Substitutions in a minibinder for a bS18 alanine N-acetyltransferase

This site posed the problem of covering aromatic and aliphatic side chains that lay among charged ones, where burying nonpolar surface risks stripping water from a charge without giving it a partner. The target was [ribosomal protein bS18]-alanine N-acetyltransferase from Candidatus Schekmanbacteria, and the binder was a helical protein of 75 residues.

Target sequence: MTYDDMDEVLDIEKTSFPSPWTRTMFIAELERKGISFNYIVRTKDAEVKTILGYIVFWYLGEEAQIANIATNPEYLKRGIGEKLMRFSLNKIRALGSKEVFLEVRMSNLPAQSLYKKLGFEVYGIRKKYYSETGEDAILMYKPLAGL

Starting binder: MFFTDPIDVLQGMRNHPDNPKYQEIRGKFRRKLAELYADGSFDMEERYARAMDIIDDYLEELKELFNELEEEANR

The predicted pose of the binder on its target:
């Protein structure tokens, strides 16, 4: 992910979330080198290279946090979210983290199903975490076995 | 030598997994994040900004501890 990706990333973000991250937040993530890891997936097409999805995660030593993940709504059901997650979990394991954390909307059943498939477990519920909608978050974590 | 790069500090603390000050700093960090997430009065942007402040404080405390431990090891 680079500064040149921001307009396309923000368009996906605004379409994907009721409370989208701002340009300022994405710029801050790009500037937190060594802590914030920012990846995109693009089409292979030579004429048009469309962002299919993106992820931001935080390396915090023993822990890592999935901070944001989105799939381009025009490219759903192509396994892009799973690809981003598996790539990121491999990176987090190589960095030496022992656990990965995330929050997911209670209503986002497809994402919850994906995270459970990837070995994430529910450890709590955060009431009214998504302030604009008043929606609860499901708190999930994954231990990284096999170092 | 002194390390200022956060990734080097975080990686270096893996050499001191049972250090009592390290575990205290981690416990404080986890508690502050949990308290932030439990407080429903912040919108997403405010929560993000406060989480970044908590992370920055955590990294600074770890940096200070790591530099102490590296200085001690080099004596």
């Amino acid at each position: 992910m680079t500064y040149d990706d921001m307009d396309e990333v923000l368009d996906i973000e605004k379409t994907s979330f009721p409370s989208p991250w701002t340009r300022t937040m994405f710029i801050a993530e790009l500037e937190r080198k060594g802590i914030s890891f920012n990846y995109i997936v693009r089409t292979k097409d030579a004429e048009v290279k469309t962002i299919l999805g993106y992820i931001v995660f935080w390396y915090l030593g023993e822990e890592a946090q999935i901070a944001n993940i989105a799939t381009n709504p025009e490219y759903l059901k192509r396994g892009i979210g799973e690809k981003l997650m598996r790539f990121s979990l491999n990176k987090i394991r190589a960095l030496g983290s022992k656990e990965v954390f995330l929050e997911v909307r209670m209503s986002n059943l497809p994402a919850q199903s994906l995270y459970k498939k990837l070995g994430f477990e529910v450890y709590g519920i955060r009431k009214k975490y998504y302030s604009e909608t008043g929606e609860d978050a499901i708190l999930m974590y994954k231990p990284l076995a096999g170092l | 030598m002194f390390f200022t790069d956060p990734i080097d500090v975080l990686q270096g603390m893996r050499n001191h997994p049972d250090n009592p000050k390290y575990q205290e700093i981690r416990g404080k960090f986890r508690r502050k994040l949990a308290e932030l997430y439990a407080d429903g009065s912040f919108d997403m942007e405010e929560r993000y900004a406060r989480a970044m402040d908590i992370i920055d404080d955590y990294l600074e405390e770890l940096k200070e501890l790591f530099n102490e431990l590296e200085e001690e090891a080099n004596r």

All structures and outcomes here were computed rather than measured, so experiments might disagree. Each mutant was built on, and compared with, the best design so far, called the parent sequence. Substitutions always refer to the binder.

1. L10V+Y48I ranked far lower than the starting design. Leu10 in helix 1 had rested against target Tyr59, Leu60 and Gly61. Tyr48 in helix 3 had nestled among target Trp21, Met25, Glu29 and Trp58, hydrogen bonding to Glu29. The mutant could not be placed reliably on the target. Shorter, branched side chains probably underfilled these sites, though neither substitution was tested alone.

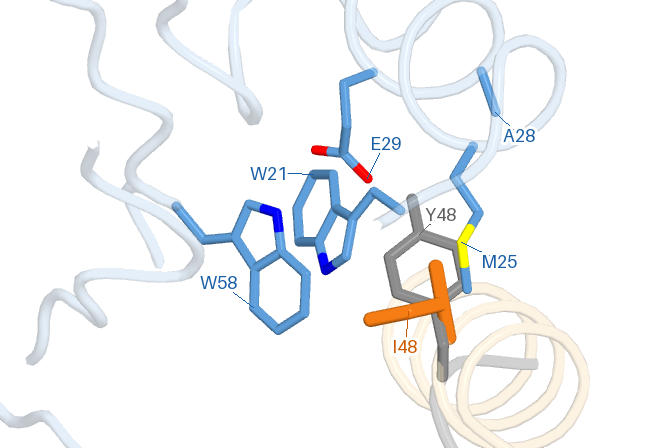
Y48I, with the old side chain gray, the new one orange, and target Trp21, Met25, Glu29 and Trp58 blue. Throughout, dashed lines are the polar contacts of just the one model drawn; some don't hold up in repeat predictions, and the text doesn't count them.

2. Y37Q+L59V improved predicted binding and became the parent sequence. Tyr37 in helix 2 had lain against target Tyr129 and made a backbone hydrogen bond with Arg126. Gln37 kept the Tyr129 contact and hydrogen bonded to target Glu103, suggesting that a neutral amide suited this charged neighborhood. In helix 3, Val59 only grazed target Ile35, which leucine had contacted more fully. Binder Gln11 also traded its bond to the target Leu95 backbone for packing against Tyr59. Either substitution could have supplied the gain.

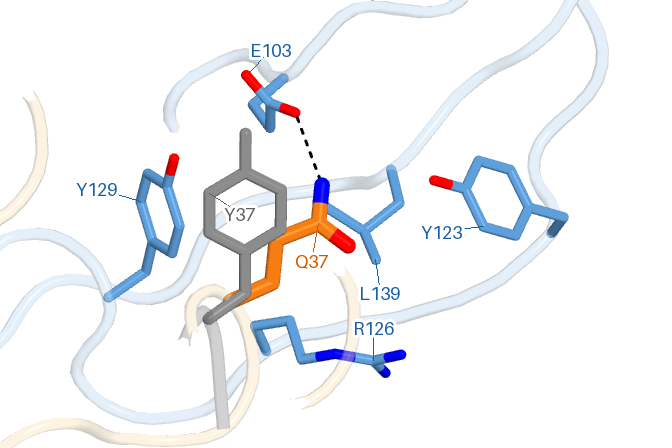
Y37Q beside target Glu103, Tyr123, Arg126 and Tyr129.

3. With R30E+Q37M, predicted binding was greatly reduced. Arg30 in helix 2 had formed salt bridges with target Glu63 and Glu99, whereas Glu30 put a negative charge beside Glu63. Met37 lay against target Arg126 and Tyr129 and made a backbone hydrogen bond with Arg126, but lacked glutamine's bond to Glu103. Repulsion and the lost amide may both have contributed.

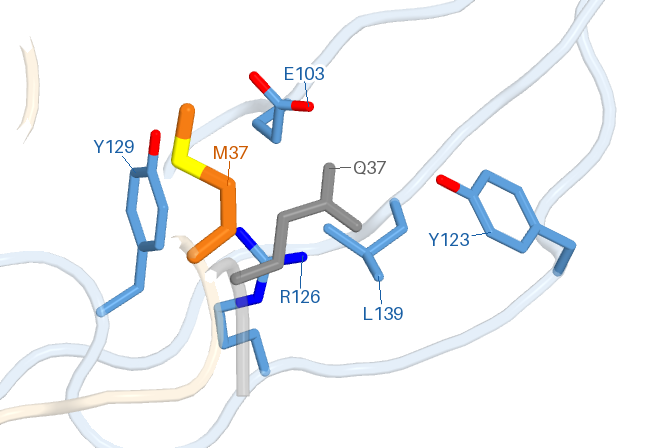
Q37M among target Glu103, Arg126 and Tyr129.

4. F29N+Y48R was far inferior by the score. Phe29 in helix 2 had covered target Leu60, and Tyr48 had occupied the target patch around Trp21 and Trp58. No dependable binding arrangement emerged. Arginine could in principle pair with target Glu29, but removing both aromatic rings probably sacrificed too much nonpolar contact.

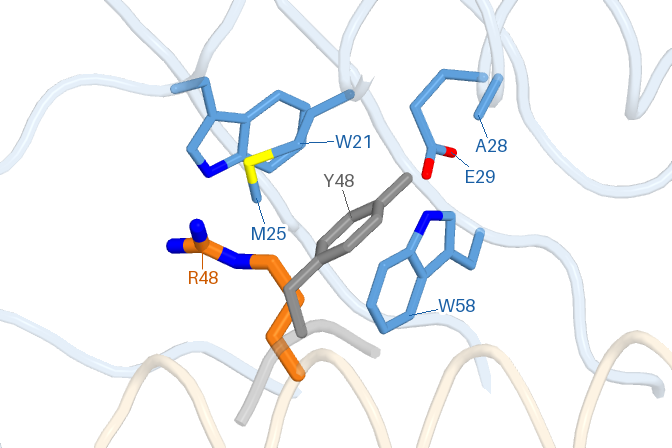
Y48R with target Trp21, Met25, Glu29 and Trp58.

5. Q37W ranked lower than the parent sequence. Tryptophan still leaned on target Tyr129 but lost the hydrogen bond to Glu103. This single substitution suggested that a well-placed polar group was worth more here than a large ring.

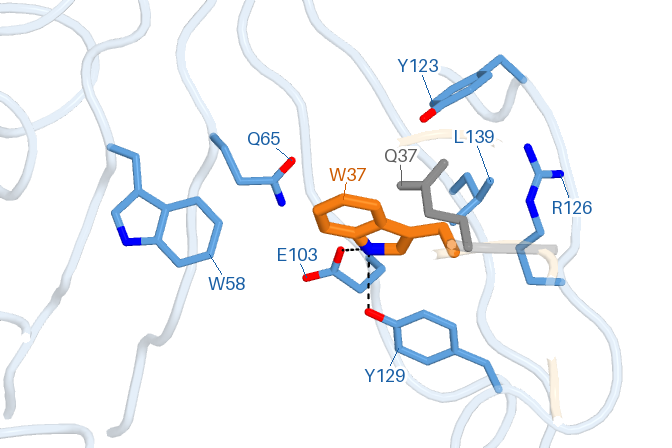
Q37W near target Trp58, Gln65, Glu103 and Tyr129.

6. L10Q+Q11Y sharply reduced predicted binding. Both original helix 1 residues had contacted target Tyr59, with Leu10 also reaching Leu60 and Gly61. The mutant's placement was too uncertain to assign new contacts. An amide on that nonpolar patch was a plausible liability, although the bulky Tyr11 could also have mattered.

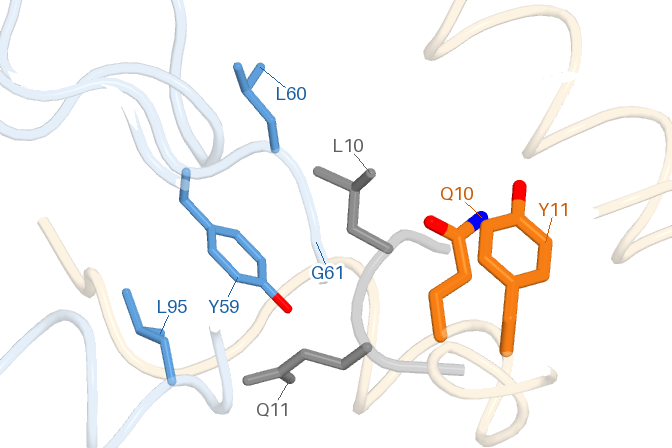
L10Q+Q11Y overlaid on the parent's pose, with target Tyr59, Leu60, Gly61 and Leu95.

7. L10K+R30F ranked far lower. It put a charge where Leu10 had met target Tyr59 and Leu60, and removed the charge with which Arg30 had engaged target Glu63 and Glu99. The modelled complex was again unreliable, so a chemical mismatch at either site remained an inference.

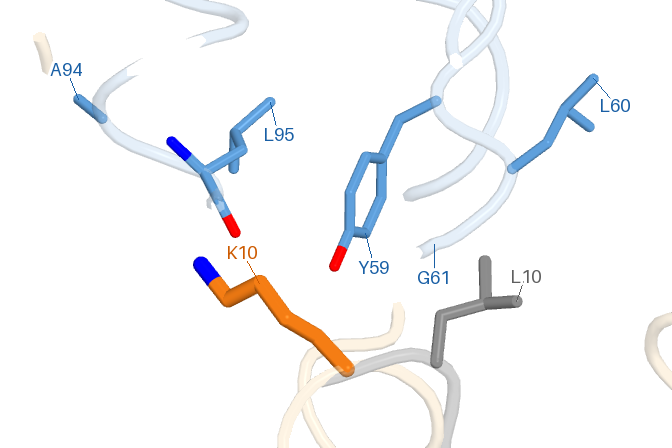
L10K superimposed on the parent's pose, beside target Tyr59, Leu60 and Gly61.

8. L33R was superior by the score and was carried forward. Leu33 in helix 2 had made no consistent contact with the target, while Arg33 formed a salt bridge with target Glu63. Binder Arg26 lost its own bridge to that glutamate. The long cationic side chain apparently put an idle position to use, gaining more than the exchange cost.

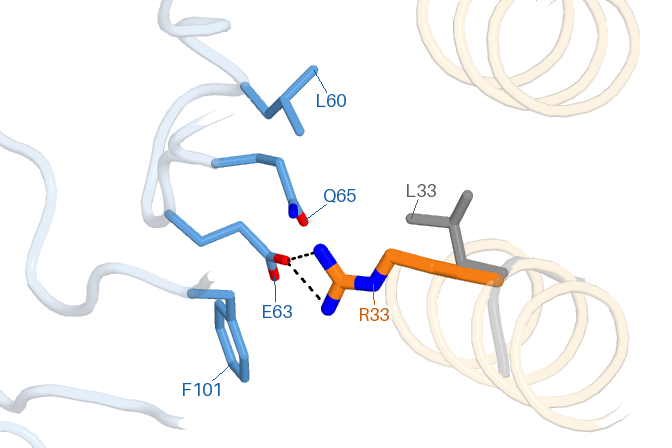
L33R with target Leu60, Glu63, Gln65 and Phe101.

9. Predicted binding was reduced for R30Y+I55R. Tyr30 contacted and hydrogen bonded to target Glu63, replacing arginine's salt bridges to Glu63 and Glu99. In helix 3, Arg55 retained isoleucine's contacts with target Ile35, Trp58 and Leu60 and paired with Glu29, but approached the positive Arg32. Binder Met44 also left target Trp21 and Met25 for Tyr130. The new interactions seemingly failed to offset the lost bridges, repulsion or altered packing.

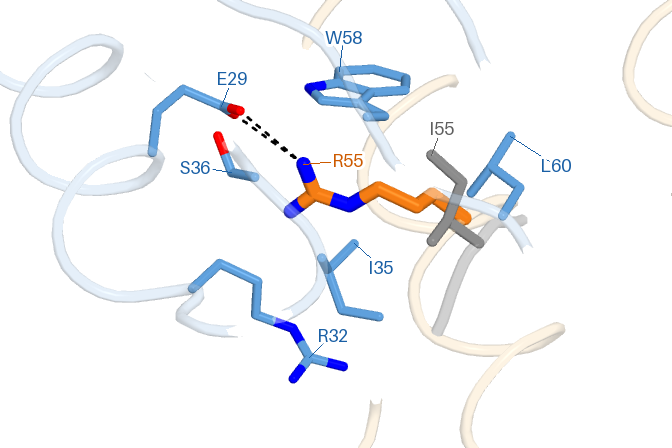
I55R among target Glu29, Arg32, Ile35, Trp58 and Leu60.

10. Q37E+E45L was inferior by the score. Glu37 gained a salt bridge to target Arg126, but faced the negative Glu103, to which glutamine had hydrogen bonded. In helix 3, Glu45 had only brushed target Thr22, whereas Leu45 settled against Met25. Binder Arg14 lost its bond to the target Leu95 backbone. Having acids side by side may have outweighed the added contacts.

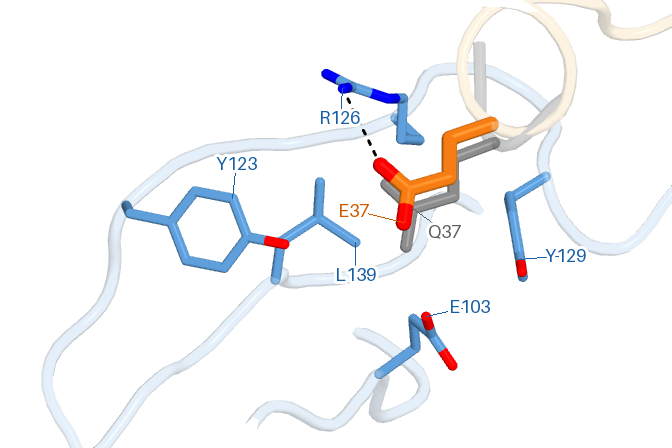
Q37E alongside target Glu103, Tyr123 and Arg126.

11. H16Y+K21R ranked higher and became the parent sequence. Neither position, 16 in a loop or 21 in helix 2, contacted the target consistently before or after. Elsewhere, binder Arg26 regained its bridge to target Glu63, and Arg33 met target Phe101. Binder Gln37 switched its hydrogen bond from target Glu103 to Tyr123, while Tyr48 lost one to the target Met25 backbone. The effect was presumably indirect, and the contacts did not clearly explain it.

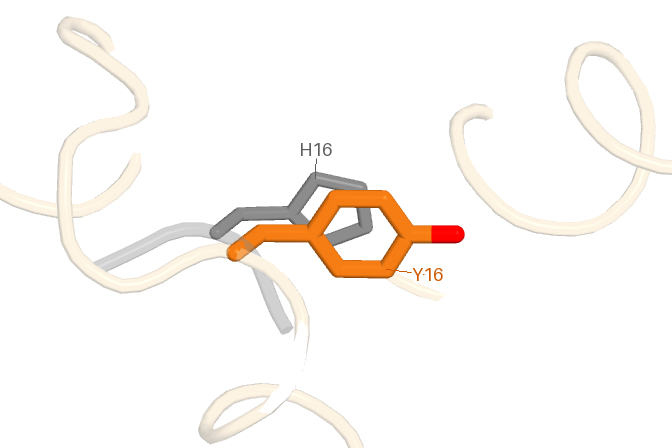
H16Y, with no target residue near enough to be drawn.

12. T4I+Q11M reduced predicted binding. Loop position 4 had no lasting target contact with either side chain, and Met11 lay against target Tyr59 as glutamine had. Farther away, binder Arg26 lost its bridge to target Glu63, and Gln37 exchanged bonds with target Tyr123 and Arg126 for one with Glu103. Contacts at the substituted positions offered no explanation.

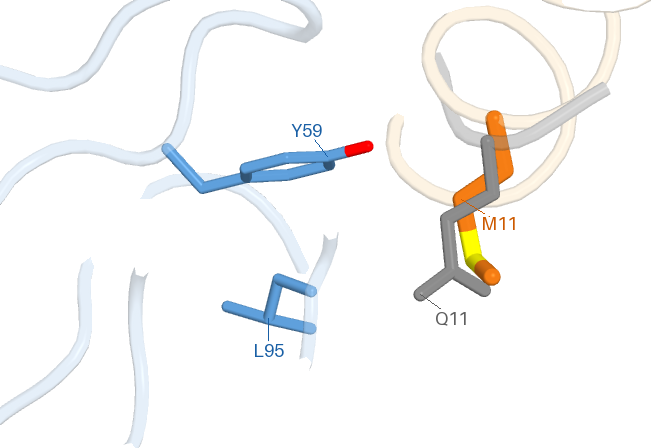
Q11M next to target Tyr59 and Leu95.

13. A38K left predicted binding essentially unchanged and was not kept. Ala38 in helix 2 had just skimmed target Arg126, and lysine made only glancing contact with Arg126 and Leu139. The position was probably too peripheral for the added charge to matter.

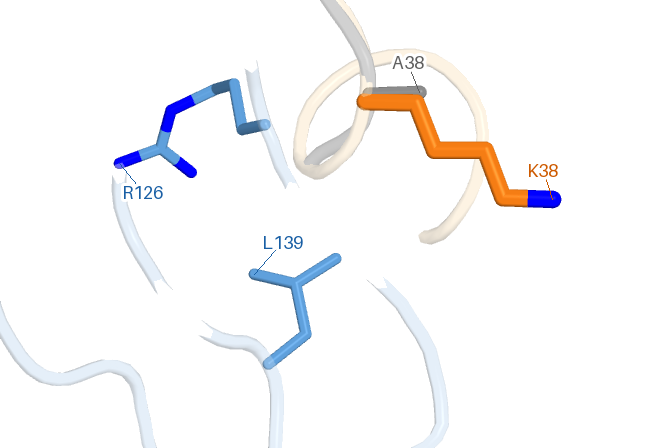
A38K near target Arg126 and Leu139.

14. D43T+M44H ranked lower. Met44 in helix 3 had fitted against target Ser19, Trp21 and Met25. His44 hydrogen bonded to the Ser19 backbone and made a backbone hydrogen bond with target Glu132, but gave up Trp21 and Met25. Loop residue 43 shifted its faint contact from target Lys128 to Ser131 and Glu132. Polar bonds may have been a poor replacement for methionine's hydrophobic fit.

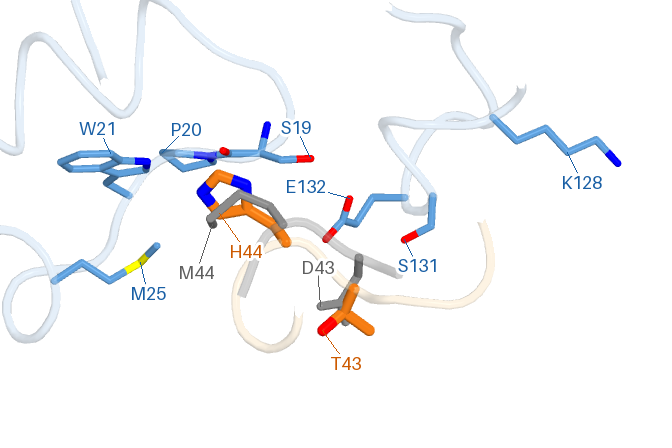
D43T+M44H with target Ser19, Trp21, Met25, Lys128 and Glu132.

15. For L10M+F42V, predicted binding was about unchanged, so the parent sequence stayed. Met10 preserved leucine's contacts with target Tyr59, Leu60 and Gly61, consistent with a site that accepted a sufficiently long nonpolar side chain. Loop residue 42 moved its backbone hydrogen bond from target Lys128 to Ser131, an interaction requiring no aromatic ring. Binder Arg26 and Arg30 lost their respective bridges to target Glu63 and Glu99, perhaps balanced by new hydrogen bonds from binder Gln11 and Gln37.

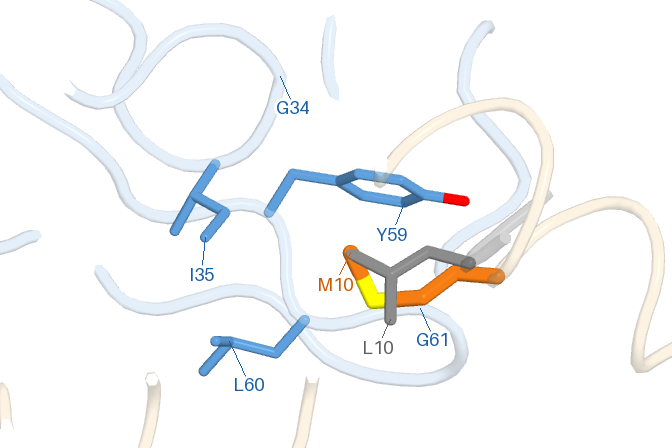
L10M beside target Ile35, Tyr59, Leu60 and Gly61.

16. R30K+Q37R was inferior by the score. Lys30 kept the salt bridge to target Glu99 but lost Glu63, possibly because its compact amine could not span the acids as arginine's broad guanidinium had. Arg37 paired with target Glu103, replacing glutamine's bonds to Tyr123 and Arg126. Binder Arg26 also lost its Glu63 bridge. The cost could not be assigned to either substitution alone.

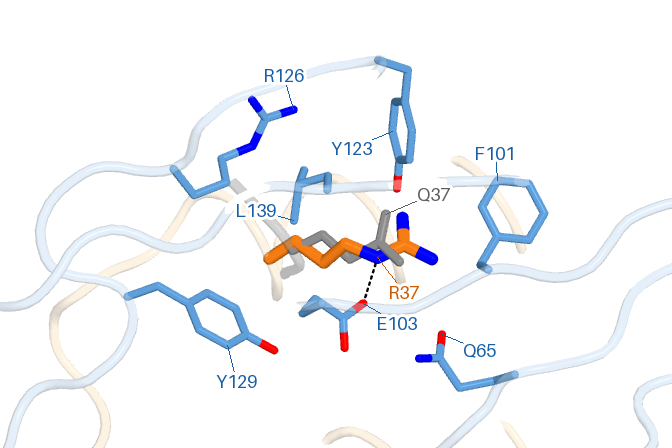
Q37R among target Phe101, Glu103, Tyr123 and Arg126.

The best design overall was mutant 11, which carried H16Y+K21R+L33R+Y37Q+L59V. It ranked far higher than the start, and its interface was predicted with confidence.

Final binder: MFFTDPIDVLQGMRNYPDNPRYQEIRGKFRRKRAELQADGSFDMEERYARAMDIIDDYVEELKELFNELEEEANR

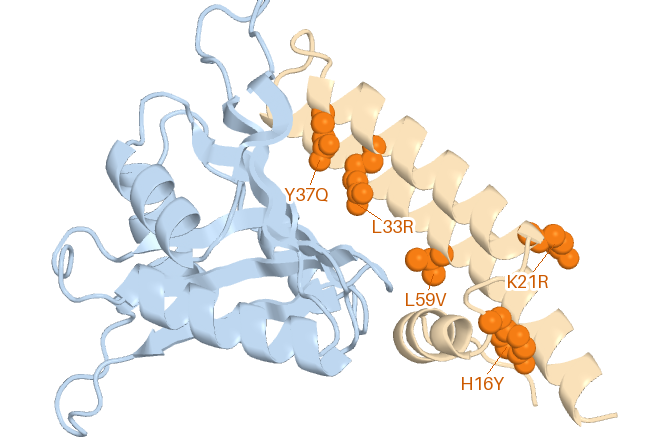
The final complex, with the target pale blue, the binder pale orange and side chains that differ from the start shown as orange spheres.

The predictions favored a nonpolar core drawn from all three binder helices. Position 10 suited leucine or methionine against target Tyr59, Leu60 and Gly61, while Phe29 and Ile55 covered target Leu60. Binder Met44 and Tyr48 met target Trp21 and Met25, with the tyrosine also reaching Trp58 and hydrogen bonding to Glu29.

Around that core, they favored arginines at binder positions 26, 30 and 33, facing the target region of Glu62, Glu63, Glu99 and Phe101. Neutral glutamine did best at 37, among target Glu103, Tyr123 and Arg126, and the untested binder Asp56 paired with target Arg32. Single substitutions supported arginine over leucine at 33 and glutamine over tryptophan at 37. With the caution due to paired substitutions, the predictions argued against short or polar residues at 10, losing the rings at 29 and 48, replacing Arg30, histidine at 44, and a charge at 37 or 55, even when it made a new salt bridge.